The nanobody covered a surface of a PadR-family transcriptional regulator from Acidobacteriota made up of two helical stretches and a neighbouring loop, with a mix of aromatic, small polar and basic side chains. All structures and binding effects described here were computed, and none was measured.

Target sequence: MEPLSEAVLFILLSLAEQPRHGYSILKDVEEMSAGRVLLSTGTLYGALRRLLEDRWIERVKQQDTTRGKVAYRLTGSGLTRVQHEMERMKHITRLARVRVAAKEA

Starting nanobody, numbered sequentially along the chain: EVQLQASGGGLVQPGGSLRLSCAASGITFSNVYMSWYRQAPGKQREVVATITDEGVVMYQDSVEGRFTISRDMAKNTVYLQMNSLKPEDTAVYFCNAEVTDDDPKEYWGQGTQVTVSS

In silico complex, binder last:
């Protein structure tokens, strides 16, 4: 349907590497994007809520009432969605190389 | 009218404790993420702890295990229990509310100074 937003793509990529808690996702997205994607906590958790509803991610363990800390991981369907986005980007890259190379002398 | 009133700051020796409070009015916690931020002189404001509308908590690495965020739904108040304080925790602390509905808005309380002097 629609391409993934840059923020959502980086969140999914962060979780493709390993399961993570929210702060770890926030930091990893900042690092992967070279500082271009800085998520507020509201934006992060809003995105996580939607990704959970779509079943692209899942919670790793039950929320403990004493801690309330939650980790997330990528699901198989989430990985498939990322792979579709990668194929779209591969196509765009191949097209760009042809068009840029055509600008020869 | 949303208002956030932060209090509880002060001067404390290293290893000491403080409890910050942020009383909210004009807002319900059921659709709000509450956070504590801090800003040291010459540094950027940084998130310290967050508690979501579902009760999920997040902590900055440097405060994990020492600070605890919590809320009292009946008093409409969020807290930051700060234990084992270090000089690097010296900063102005701000509470923040981020509304999660389809018209997202962000509200800031006035800061409360925390000073940890050796």
């Amino acid at each position: 349907m629609e391409p993934l937003s840059e923020a959502v793509l980086f969140i999914l990529l962060s979780l493709a590497e390993q399961p993570r808690h929210g702060y770890s996702i926030l930091k990893d997205v900042e690092e992967m994007s070279a500082g271009r994607v800085l998520l507020s906590t509201g934006t992060l958790y809003g995105a996580l809520r939607r990704l959970l509803e779509d079943r692209w991610i899942e919670r790793v363990k039950q929320q403990d009432t004493t801690r309330g800390k939650v980790a997330y991981r990528l699901t198989g369907s989430g990985l498939t969605r990322v792979q579709h986005e990668m194929e779209r980007m591969k196509h765009i890259t191949r097209l760009a190389r042809v068009r840029v190379a055509a600008k020869e002398a | 009218e949303v208002q956030l009133q932060a209090s509880g700051g002060g001067l404390v020796q290293p290893g000491g404790s403080l409890r910050l409070s942020c009383a909210a009015s004009g807002i319900t916690f059921s659709n709000v993420y509450m956070s504590w931020y801090r800003q040291a002189p010459g540094k950027q404001r940084e998130v310290v702890a967050t508690i979501t509308d579902e009760g999920v908590v997040m902590y900055q690495d440097s405060v994990e295990g020492r600070f605890t965020i919590s809320r009292d739904m009946a008093k409409n108040t969020v807290y930051l229990q700060m234990n084992s304080l270090k000089p690097e925790d010296t900063a102005v602390y701000f509470c923040n509310a981020e509304v999660t509905d389809d018209d997202p808005k962000e509200y800031w309380g006035q800061g409360t100074q925390v000073t940890v002097s050796s």

Each mutant was compared with the parent, meaning the best design up to that point.

Y59L/E98L changed binder Tyr59 in CDR2, which grazed target Tyr23, and Glu98 in CDR3, which hydrogen-bonded to target Ser40 and the Gly42 backbone. Predicted binding was weakened relative to the parent, and the mutant could not be placed reliably. Leucine cannot make the glutamate's hydrogen bonds, although the two substitutions were not separated.

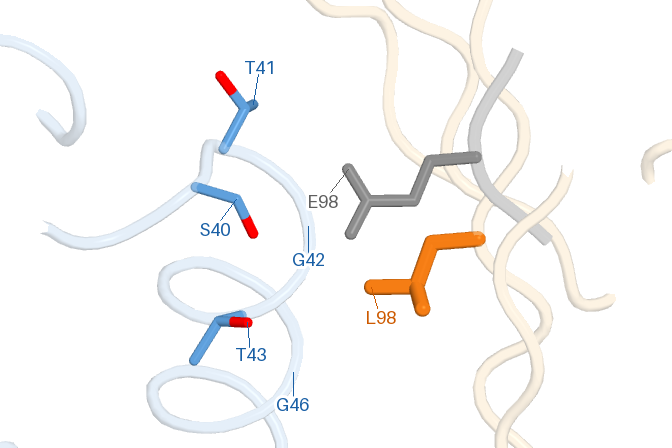
E98L beside target Ser40, Thr41, Gly42, Thr43 and Gly46, with the old side chain gray, the new one orange and the target blue. Each close-up shows one of several predicted models, with close polar atoms joined by dashes; only those that persist from model to model count as bonds in the text.

Y33F/V57T altered binder Tyr33 in CDR1, which lay against target Gly42 and Tyr45, and Val57 in CDR2, which touched target Gly68 and Lys69 and shared a backbone hydrogen bond with Gly68. The pair was predicted to weaken binding. With no dependable model, either the lost hydroxyl or the added one could have been responsible.

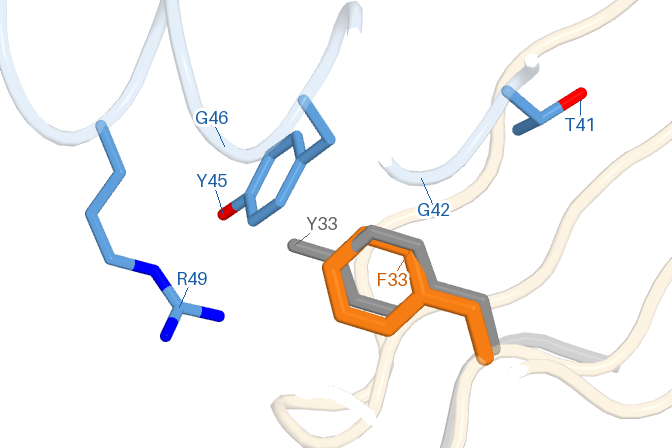
Y33F beside target Thr41, Gly42, Tyr45, Gly46 and Arg49.

V57T/E98Q combined the same threonine, at the contact with target Gly68 and Lys69, with an amide in place of the acid that bonded to target Ser40 and Gly42. The computed outcome was a loss of binding, and the placement was uncertain. Glutamine may be a poorer acceptor here, but V57T could equally have been the cause.

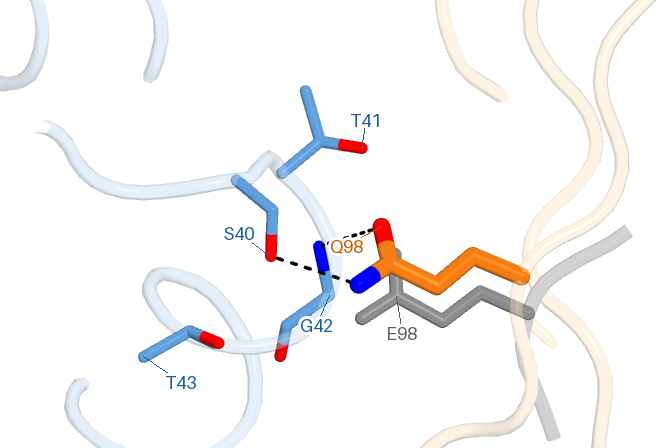
E98Q beside target Ser40, Thr41, Gly42 and Thr43.

D53E lengthened the CDR2 acid that formed a salt bridge with target Arg49. Predicted binding fell below the parent's, and no reliable pose emerged. Since the charge was retained, the extra reach may have fitted poorly in this particular parent.

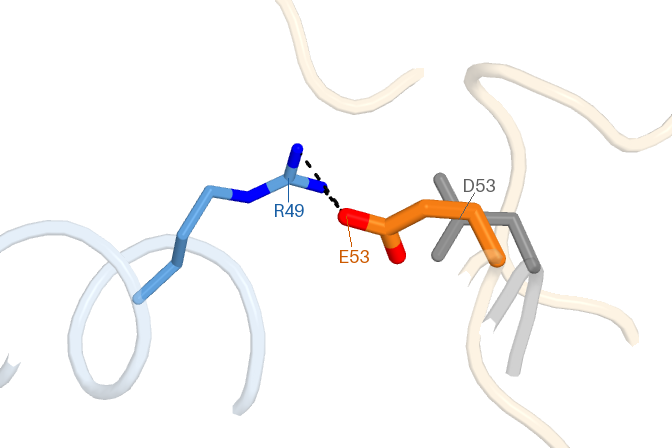
D53E beside target Arg49.

Y59I put a branched aliphatic side chain where the binder's ring had skimmed target Tyr23. It weakened modelled binding and left the pose unresolved. So marginal a contact did not explain the result.

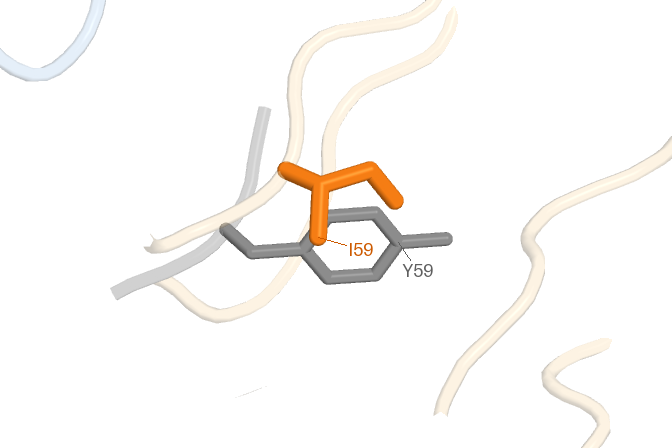
Y59I, with no target residue near enough to be drawn.

S35N enlarged a CDR1 serine that only just reached target Thr41. The result was a predicted loss of binding, without a trustworthy placement. There may have been too little room for the amide.

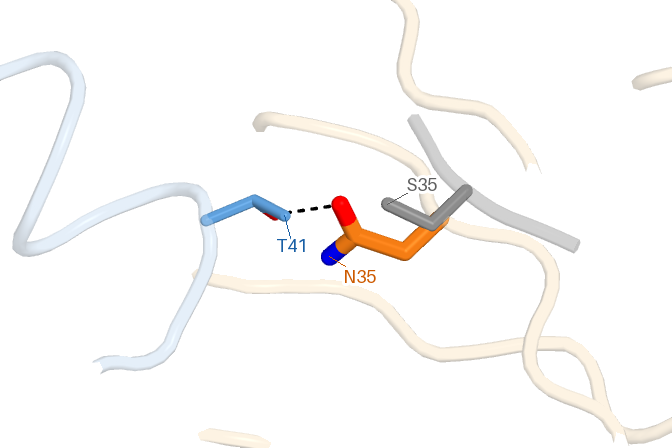
S35N beside target Thr41.

T52L replaced a CDR2 threonine resting against target Tyr45. Binding was computed to be weaker than the parent's, and the complex was poorly defined. Leucine's branched shape may have been a poor match for the flat ring.

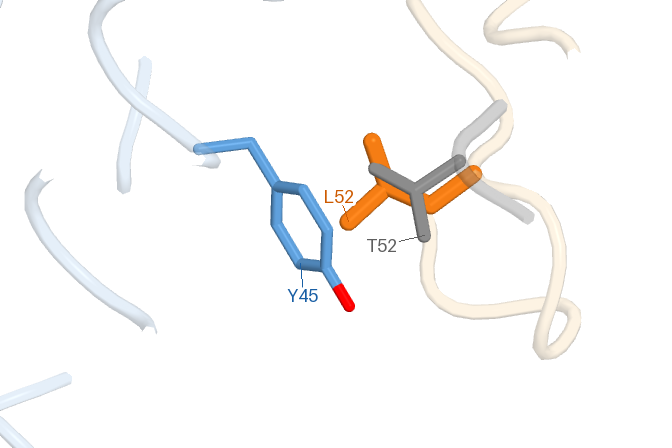
T52L beside target Tyr45.

Y59T placed a small polar residue at the binder's glancing contact with target Tyr23. It was predicted to weaken binding, with no settled pose. As with isoleucine, the contacts offered no clear reason.

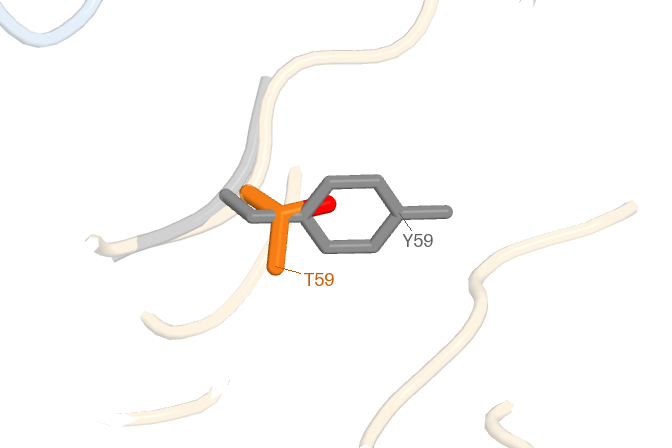
Y59T, with the mutant laid onto the parent's pose and no target residue near enough to be drawn.

S35K/E54R changed binder Ser35, at the edge of target Thr41, and Glu54 in CDR2, which formed salt bridges with target Arg49 and Arg59. The modelled outcome was a loss of binding, and the nanobody's position was uncertain. Repulsion among the arginines was plausible, as was crowding by the lysine.

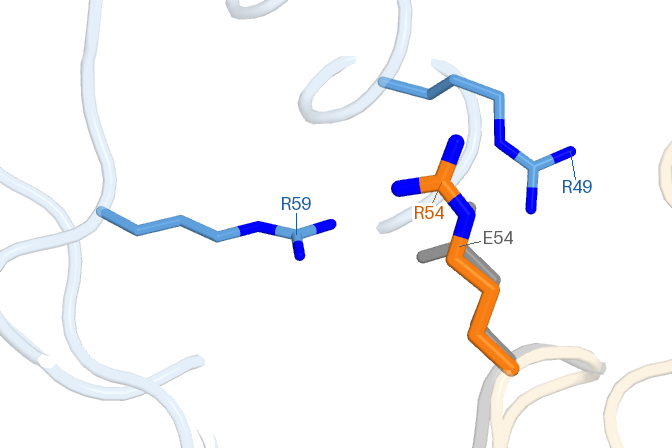
E54R beside target Arg49 and Arg59, with the mutant laid onto the parent's pose.

Y33R/E98P replaced the binder ring lying against target Gly42 and Tyr45 and the acid bonded to target Ser40 and Gly42. Predicted binding declined relative to the parent, and no credible complex was obtained. Losing the aromatic surface, losing the hydrogen bonds or constraining the CDR3 backbone could each have contributed.

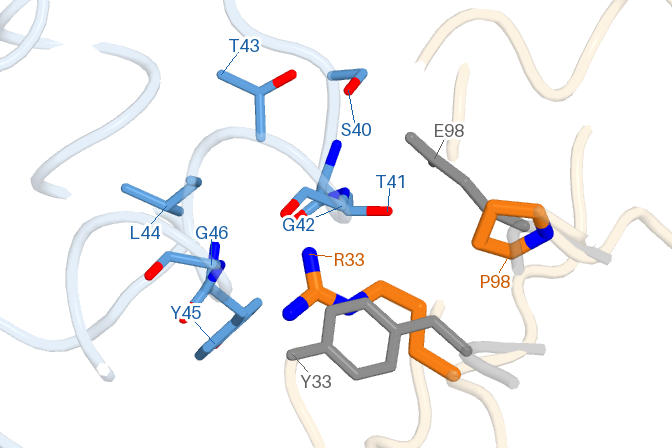
Y33R/E98P beside target residues Ser40 through Gly46, with the mutant laid onto the parent's pose.

T52F put an aromatic ring in place of the binder threonine touching target Tyr45. It strengthened predicted binding, and the mutant became the parent. Phe52 contacted target Thr41 as well as Tyr45. Binder Thr50 gained a hydrogen bond to Thr41, Asp53 gained one to Tyr45, and Met58 reached target Leu44, while binder Glu54 lost both salt bridges. The broad ring probably seated CDR2 more snugly on the helix, outweighing the lost charge pairs.

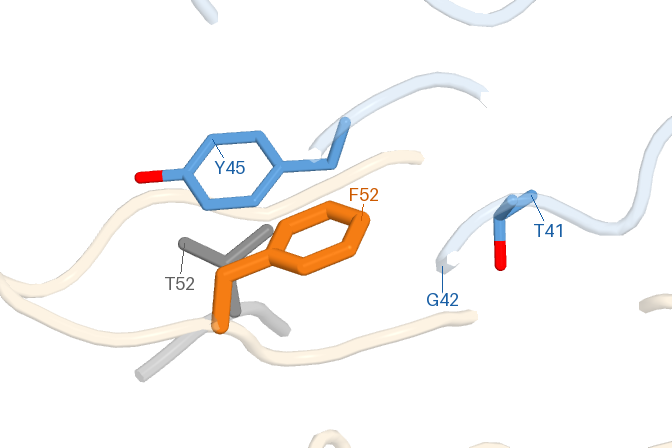
T52F beside target Thr41, Gly42 and Tyr45.

M34P/Y59L changed binder Met34 in CDR1, which had no persistent target contact, and Tyr59, which brushed target Tyr23. The outcome was a predicted gain in binding, and both substitutions were carried forward. Leu59 now lay against target Thr66, while Pro34 made no lasting contact. Binder Tyr33 lost its contact with target Gly42, and Asp53 its hydrogen bond to target Tyr45. The new loop contact may have helped, or proline may have reshaped CDR1, but neither substitution was tested alone.

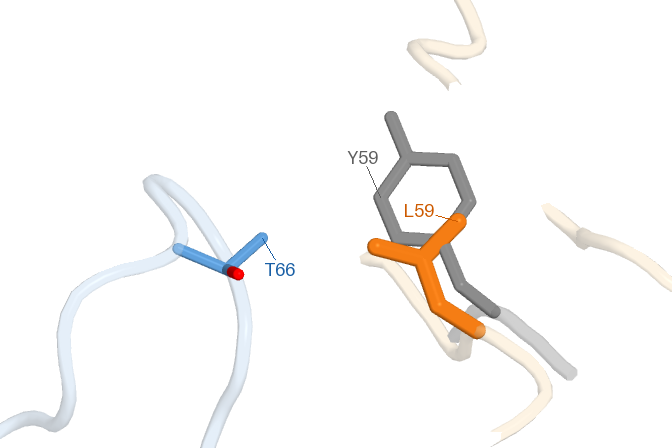
Y59L beside target Thr66.

G55D added an acid at a CDR2 glycine that lightly touched target Gly68. Computed binding was essentially unchanged, and the parent was retained. Asp55 made the same faint contact and apparently found no new partner.

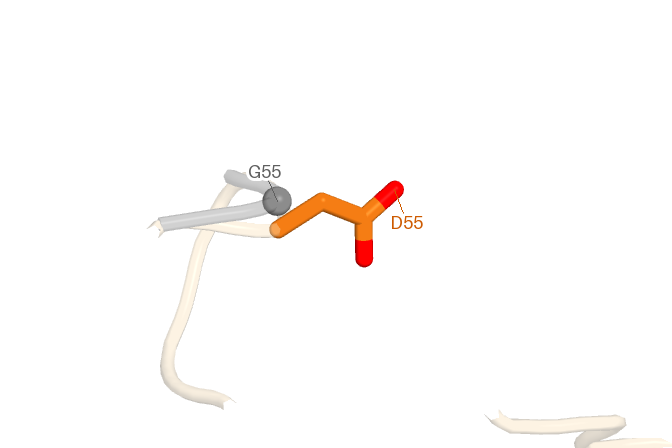
G55D, with no target residue near enough to be drawn.

T50Q lengthened the CDR2 residue that sat against target Thr41 and hydrogen-bonded to it. It greatly weakened predicted binding, leaving no reliable pose. Glutamine was probably too long for a close contact suited to a short hydroxyl side chain.

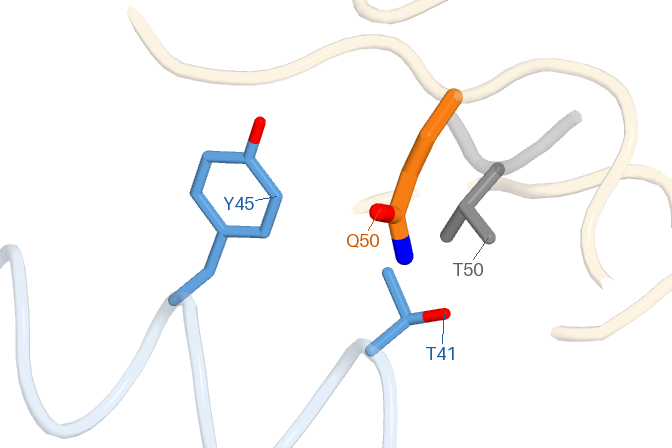
T50Q beside target Thr41 and Tyr45.

T50P put proline at the same hydrogen-bonded contact with target Thr41. The outcome was a large loss of modelled binding, again with an unresolved complex. Proline lacks the hydroxyl and may also have distorted the binder's strand.

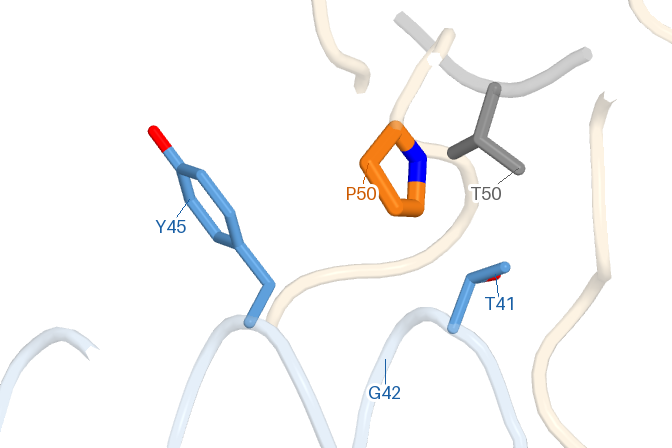
T50P beside target Thr41, Gly42 and Tyr45.

D53E was tried again, now in the parent carrying Phe52, Pro34 and Leu59, where Asp53 paired with target Arg49. Predicted binding improved, and the mutant became the parent. Glu53 kept the salt bridge and both touched and hydrogen-bonded to target Tyr45, while binder Tyr33 regained target Gly42. The extra methylene apparently let one acid serve two partners. Given the opposite result in the starting design, this probably depended on the intervening substitutions.

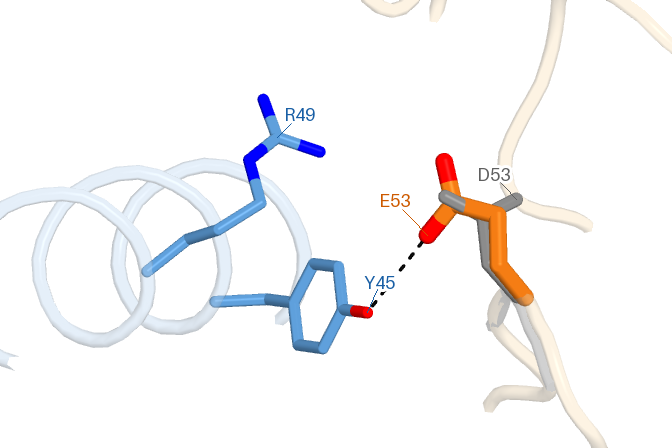
D53E beside target Tyr45 and Arg49.

G55N placed a neutral amide at the binder glycine that skirted target Gly68. It was predicted to weaken binding and was not kept. Asn55 still only grazed Gly68, so the contacts did not explain why it fared worse than aspartate.

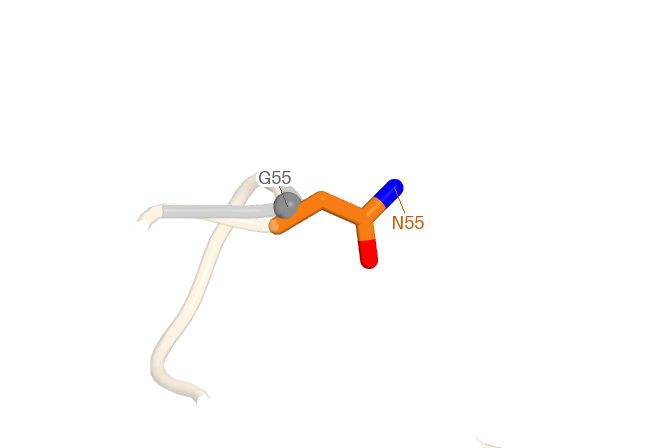
G55N, with no target residue near enough to be drawn.

F52L replaced the binder ring that covered target Thr41, Gly42 and Tyr45. The computed outcome was a large loss of binding. Leu52 touched only Tyr45, and binder Val56 and Met58 both lost contact with that tyrosine. Together with T52L, this suggested that the site needed the breadth of a ring, beyond hydrophobicity alone.

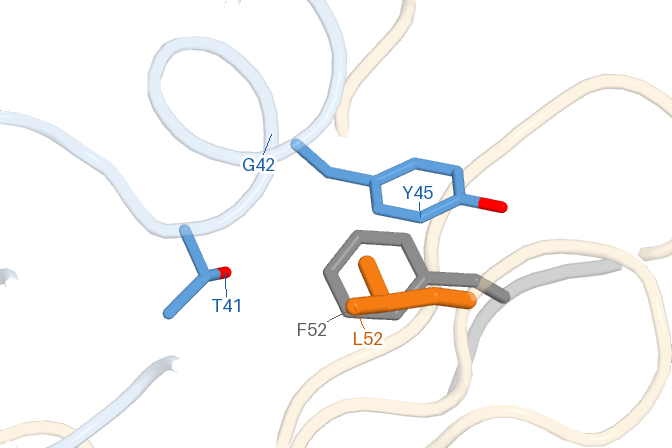
F52L beside target Thr41, Gly42 and Tyr45.

The best design overall carried M34P/T52F/D53E/Y59L. It was predicted to bind far better than the starting nanobody, though its interface was modelled with only moderate confidence.

Final sequence: EVQLQASGGGLVQPGGSLRLSCAASGITFSNVYPSWYRQAPGKQREVVATIFEEGVVMLQDSVEGRFTISRDMAKNTVYLQMNSLKPEDTAVYFCNAEVTDDDPKEYWGQGTQVTVSS

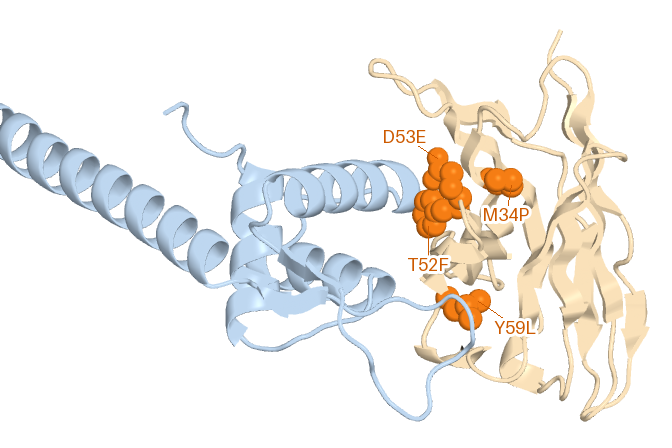
The whole final complex, with the target pale blue, the binder pale orange and the side chains that differ from the start as orange spheres.

The predictions favored a binder centred on target Thr41, Gly42 and Tyr45. That meant a short hydroxyl side chain at binder position 50 for Thr41, an aromatic ring at 52 spanning all three, and binder Tyr33, Val56 and Met58 around Tyr45. An acid at binder position 53 paired with target Arg49, and glutamate was preferred only in the later parent, where it also reached Tyr45.

Around this centre, binder Glu98 bonded to target Ser40, and framework Val47, Gln60 and Asp61 lay against target Tyr23. The target loop was held by binder Val57 at Gly68 and Lys69, Leu59 at Thr66, and Glu64 at Thr66 and Lys69. Leu59 was favored only in a mutant that also introduced Pro34.

The predictions argued most strongly against glutamine or proline at binder position 50 and leucine at 52. Asparagine at 35 or 55, and isoleucine or threonine at 59, were also disfavored in the parents tested. Mutants altering binder Tyr33, Glu54, Val57 or Glu98 all had weaker predicted binding, but each carried two substitutions, so the case for preserving any one of those residues remained tentative.